Designing a minibinder against a bacterial cupin domain

Our target is a cupin domain from Pseudomonadota, a member of a family built around a small barrel of β-strands.

Here is the target's sequence: MTAKNKPASPAYEVERIEVVLKTDDVLARVFTLVPGDKVPWHYHKLSSDHYFVLAGTLTITTELPADCVTLTPGERWRVDPQTHHEVSNQGDTPARFLLLQGVGGYDWIKVEK

And here is the helical, 65-residue minibinder we start from: GEITEEELDNLSPPEMAERLFEYLKKNGELERFKKALKKISAKEKKIIFSPTFSLVIEILKKLLQ

The site is mostly β-sheet. The target's V20, L21, V30, F52, L54, L98 and L100 offer a hydrophobic surface, with charged residues such as E18, K22, R76 and R96 around it and a loop running from T23 to V26. The starting binder lays its second and third helices across this sheet, while its first helix sits by the target's K22.

Every structure and every effect on binding that we will look at is computed, and none is measured. Mutations are always in the binder, and each mutant is compared with the parent, meaning the best design up to that point.

1. We begin with M16→Q, in helix 2, and the mutant ranks better. The methionine rests against the target's L21, T23 and V26. Glutamine keeps the L21 contact and adds a hydrogen bond to the backbone of the target's K22, so an amide may suit a spot where exposed backbone lies beside a hydrophobic side chain. The binder's N-terminal end also rearranges: its E2 lets go of the target's Y12 and R29, and its E5 forms a salt bridge with K22. We carry Q16 forward.

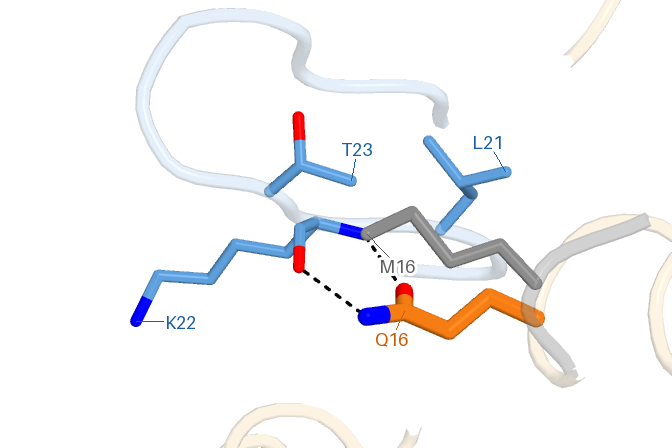
M16→Q near the target's L21, K22 and T23, with the old binder laid onto the new pose and, as in all close-ups, the old side chain gray, the new one orange and target residues blue. Here and below, any dashes link polar atoms that lie close in one sampled model; some don't hold up in repeat predictions, and the text doesn't count them.

2. Next comes E5→L, in helix 1, which is predicted to diminish binding sharply. The glutamate lies against the target's V19 and pairs with its K22. Leucine cannot make that salt bridge and only grazes V19, and the binder's Q16 loses its backbone hydrogen bond too. It seems we have given up a useful charge for almost no hydrophobic contact.

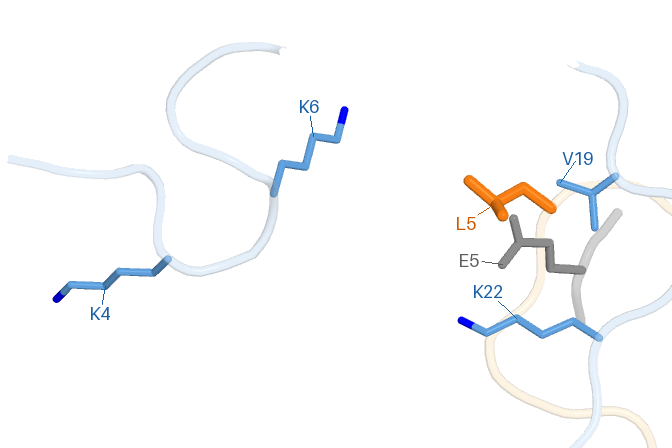
E5→L with the target's K4, K6, V19 and K22.

3. The combination Q16→L/Y23→W/N27→D/I40→W ranks far worse. It yields no reliable model of the complex, so we can only ask what the parent stands to lose. The binder's Q16 bonds to the target's backbone, its Y23 bonds to E18 and R96, and its I40 nestles against F52 and R76, while N27 hardly reaches R96. Lost hydrogen bonds and added bulk are both plausible causes, but we cannot single out a mutation.

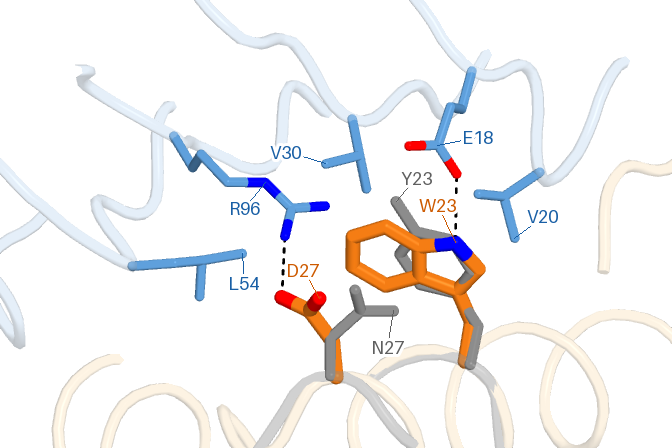
Y23→W/N27→D with the target's E18, V20, V30, L54 and R96.

4. With E5→L/E29→M/K35→L/T52→D, the prediction is strongly deleterious, and the binder's placement is uncertain. The parent's salt bridges from E5 to the target's K22 and from E29 to its R96 both become impossible. The other mutations alter residues touching the target's G74 and T23. Since E5→L is costly alone, this tells us little about its companions.

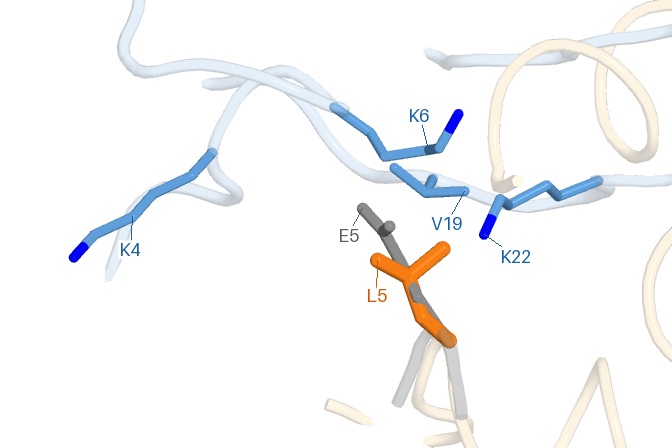
E5→L, with the mutant laid onto the parent's pose, near the target's K4, K6, V19 and K22.

5. D9→Q, in helix 1, is predicted to boost binding. The aspartate forms a salt bridge with the target's K22. Glutamine gives that up, but lies against the target's T23, hydrogen bonds to D24, and makes a backbone-to-backbone bond with K22. A neutral amide is probably a better neighbour for acidic D24, and the binder's E5 is still available to pair with the lysine. The binder's R19 also gains contacts with the target's V20 and L21. This mutant becomes the parent.

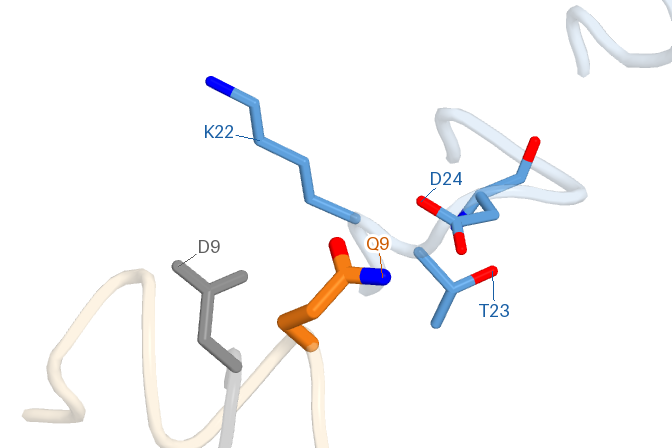
D9→Q with the target's K22, T23 and D24.

6. Now take L8→S/R19→V/N27→Q/E29→W, which ranks far below the parent. No dependable pose emerges. In the parent, L8 touches the target's K22, R19 covers V20 and L21, and both N27 and E29 engage R96. Shortening the side chains at 8 and 19 while replacing an acid with a bulky ring may weaken several parts of the interface at once.

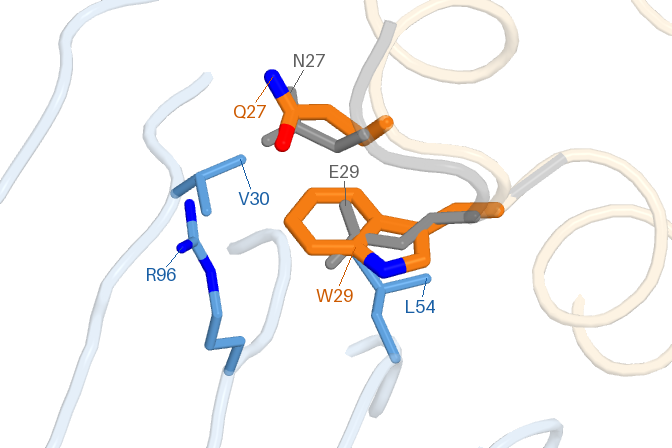
E29→W/N27→Q with the target's V30, L54 and R96.

7. For R19→Y/L20→V/E29→M/F53→D, we see a large predicted loss of binding, without a trustworthy structure. The parent's F53, in helix 5, sits among the target's L21, V26 and L100, an unfriendly setting for a carboxylate. The mutant also removes the partner of the target's R96, shortens the leucine that reaches L98, and replaces the arginine over V20. The blame cannot be divided among them.

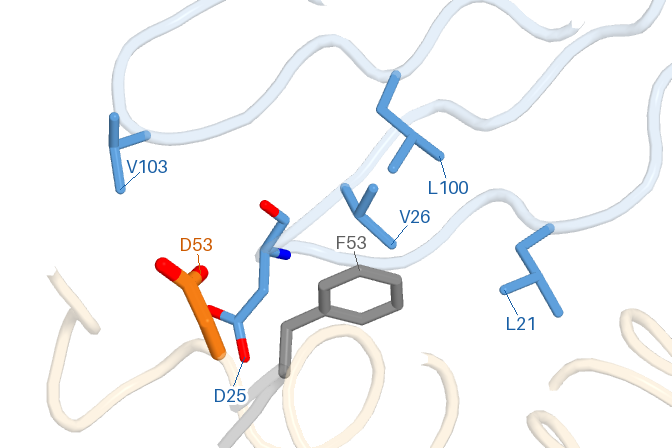
F53→D, with the mutant laid onto the parent's pose, near the target's L21, D25, V26, L100 and V103.

8. Q16→E/N27→K/K35→Y/A36→L is predicted to be highly deleterious. Its pose is unresolved, so our clues come from the parent. There, the binder's A36 lies against the target's F52, G74, E75 and R76, close enough for a backbone-to-backbone hydrogen bond with G74, and leucine may simply not fit. Lysine at 27 would also bring a positive charge near the target's R96. Both explanations remain inferences, with positions 16 and 35 changing as well.

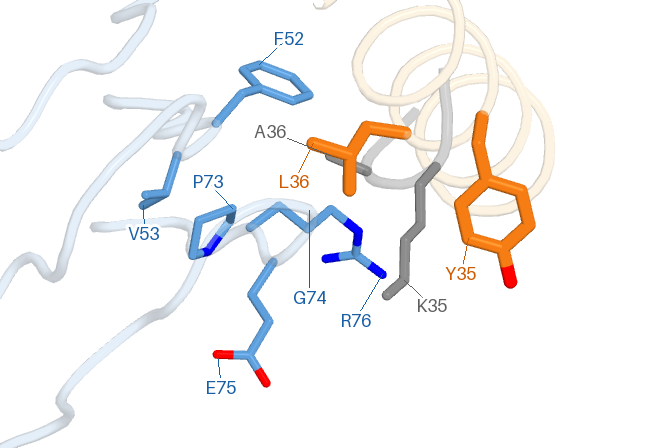
A36→L/K35→Y with the target's F52, V53, P73, G74, E75 and R76.

9. What about Y23→W by itself? It ranks far worse, and the binder no longer finds a convincing pose. In the parent, this helix 2 tyrosine does two jobs: its ring covers the target's V20 and V30, and it hydrogen bonds to E18 and R96. Tryptophan is aromatic too, but it is larger and lacks the hydroxyl, which can both donate and accept. This mutation alone could account for the result of mutant 3.

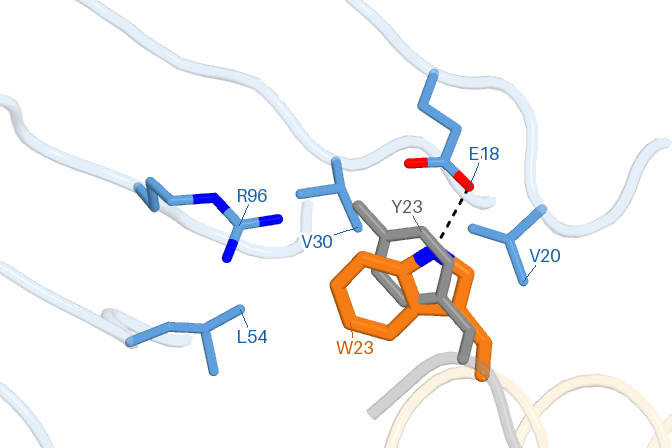
Y23→W with the target's E18, V20, V30, L54 and R96.

10. Predicted binding falls steeply with Q9→D/A36→F/T52→V/F53→A. We have no credible pose to inspect. The mutant undoes the favorable change at 9, puts a ring into the tight space by the target's G74, removes a hydroxyl near D25, and strips away the ring that meets L21, V26 and L100. Crowding at binder position 36 would fit both this and mutant 8, although neither isolates it.

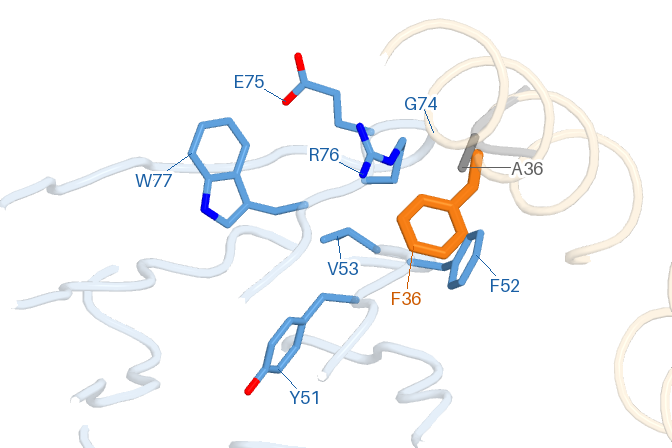
A36→F, with the mutant laid onto the parent's pose, near the target's Y51, F52, V53, G74, E75, R76 and W77.

11. At the end of helix 3, K39→Y ranks worse. The lysine lies along the target's R76. With tyrosine, that packing gives way to a hydrogen bond from the binder's backbone to R76. A flexible chain may follow this polar edge more easily than a rigid ring can.

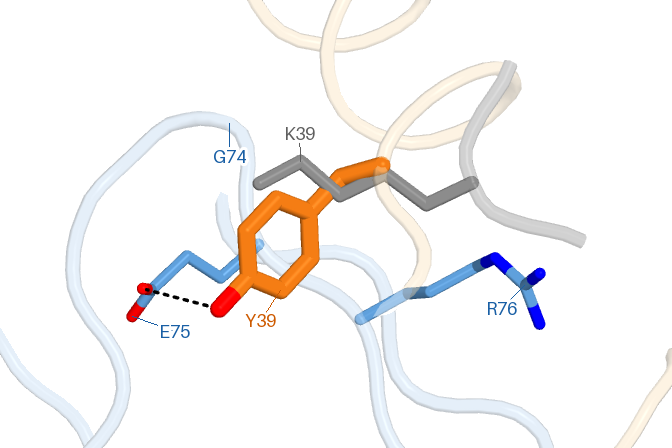
K39→Y with the target's G74, E75 and R76.

12. R19→Y/R32→E/I47→A/F53→L is predicted to be beneficial. The binder's Y19 stays on the target's V20 but lacks the arginine's backbone hydrogen bond and L21 contact. E32 still touches the target's L54 and P73, without the old bond to the L54 backbone. Position 47 makes no lasting contact in either form, and L53 retains only the target's V26. Meanwhile helix 1 adjusts: the binder's L8 settles onto V19, V20 and L21, and Q9 loses its backbone bond to K22. The mutated residues' own contacts do not explain the gain, and the repacking of L8 is only a possible reason. All four mutations go forward together.

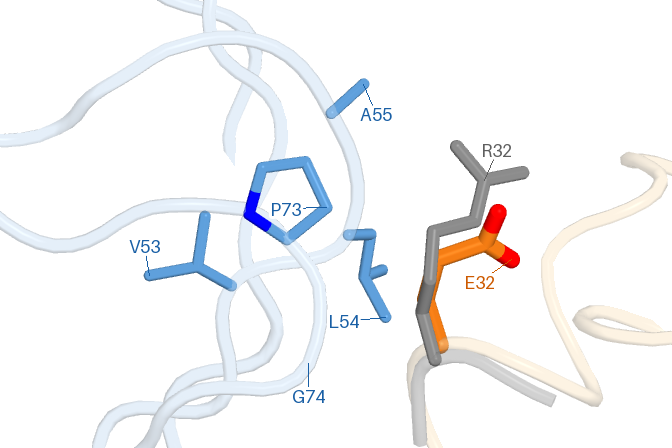
R32→E with the target's V53, L54, A55, P73 and G74.

13. E29→L, in helix 3, is predicted to diminish binding greatly. Both side chains touch the target's L54, but only glutamate forms the salt bridge with R96. The binder's L8 also slips off V19 and V20. This suggests that the charge matters, in keeping with the mutants that carry methionine or tryptophan here.

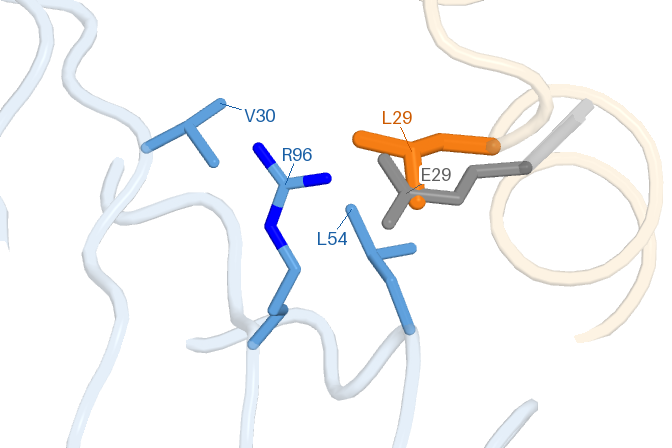
E29→L with the target's V30, L54 and R96.

14. The mutant E2→K/E6→K/I48→W/V56→P ranks much worse. Positions 2 and 6 have no stable target contact before or after. Residue 48 moves from the target's R78 to H50, and residue 56 from L21 to V26 and G102. The whole binder shifts, and its E5 loses the salt bridge with K22. Proline may distort helix 5, though the added bulk or reversed charges could also contribute.

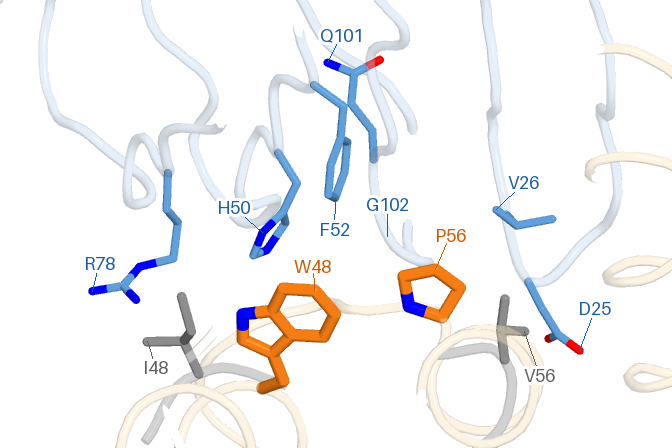
V56→P/I48→W, with the old binder laid onto the new pose, near the target's D25, V26, H50, F52, R78, Q101 and G102.

15. K39→Q is predicted to be about neutral. Like lysine, glutamine lies against the target's R76 and hydrogen bonds to the backbone of G74. It adds a bond to the R76 backbone, while the binder's S50 loses touch with V103. Taken with the tyrosine result, this suggests that a flexible polar chain matters more here than a positive charge. The parent keeps K39.

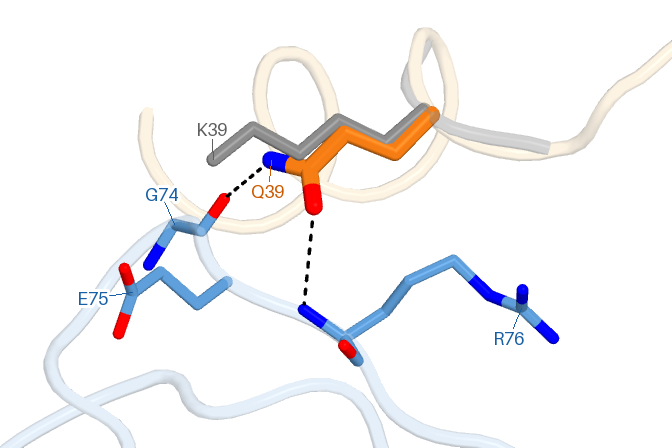
K39→Q with the target's G74, E75 and R76.

16. With Y19→S, the design ranks below the parent. Tyrosine rests on the target's V20, whereas serine scarcely reaches V20 or L21. The binder shifts, its L8 leaves V19, and the salt bridge from its E5 to K22 breaks. Position 19 appears to need enough size to cover V20, which arginine also has in the earlier parents.

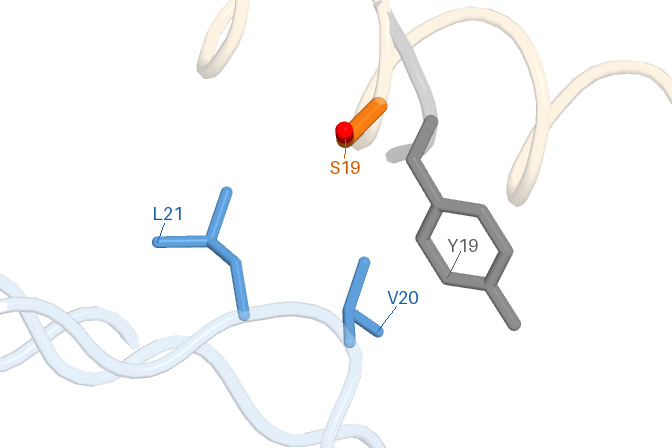
Y19→S with the target's V20 and L21.

17. E6→K/L8→M/N10→K/L53→F is predicted to be deleterious. Neither new lysine makes a persistent contact with the target. Methionine at 8 meets the target's L21 and K22, giving up leucine's contacts with V19 and V20. Phenylalanine at 53 regains L100, but the binder's P13 and Q16 lose their packing on T23 and L21. A poorer seat for helix 1 is a reasonable guess, though the effects cannot be separated.

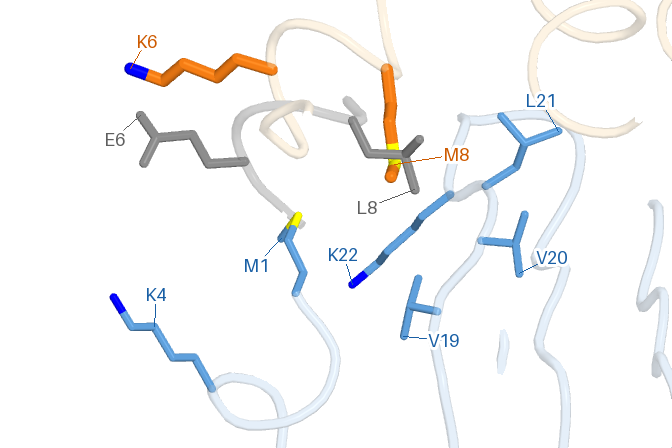
L8→M/E6→K with the target's M1, K4, V19, V20, L21 and K22.

The best design overall is therefore mutant 12, which carries D9→Q/M16→Q/R19→Y/R32→E/I47→A/F53→L. It ranks far better than the start, and its interface is predicted with confidence.

Here is its sequence: GEITEEELQNLSPPEQAEYLFEYLKKNGELEEFKKALKKISAKEKKAIFSPTLSLVIEILKKLLQ

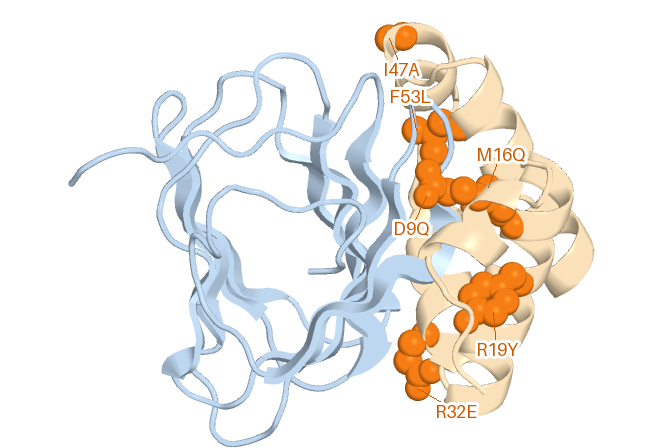
The whole final complex, with the target pale blue, the binder pale orange and the side chains that differ from the start as orange spheres.

So what does this target want from a binder? The predictions favor a hydrophobic centre with well-matched polar groups around it. In the final model, the binder's L8, Y19 and L20 cover the target's V20, and its L24, F33, L37 and I40 spread over L54, L98 and F52. The firmest preferences come from single mutations: tyrosine at binder position 23, between the target's E18 and R96, and glutamates at 5 and 29, facing its K22 and R96.

The predictions also favor glutamine at binder positions 9 and 16, beside the target's stretch from L21 to D24, a sizeable side chain at 19, and lysine or glutamine at 39. More tentatively, since the evidence comes from combined mutations, they favor a small residue at 36 and leucine at 8 and 53. They argue against trading the salt bridges for hydrophobic side chains, putting tryptophan at 23 or tyrosine at 39, and shrinking 19 to serine.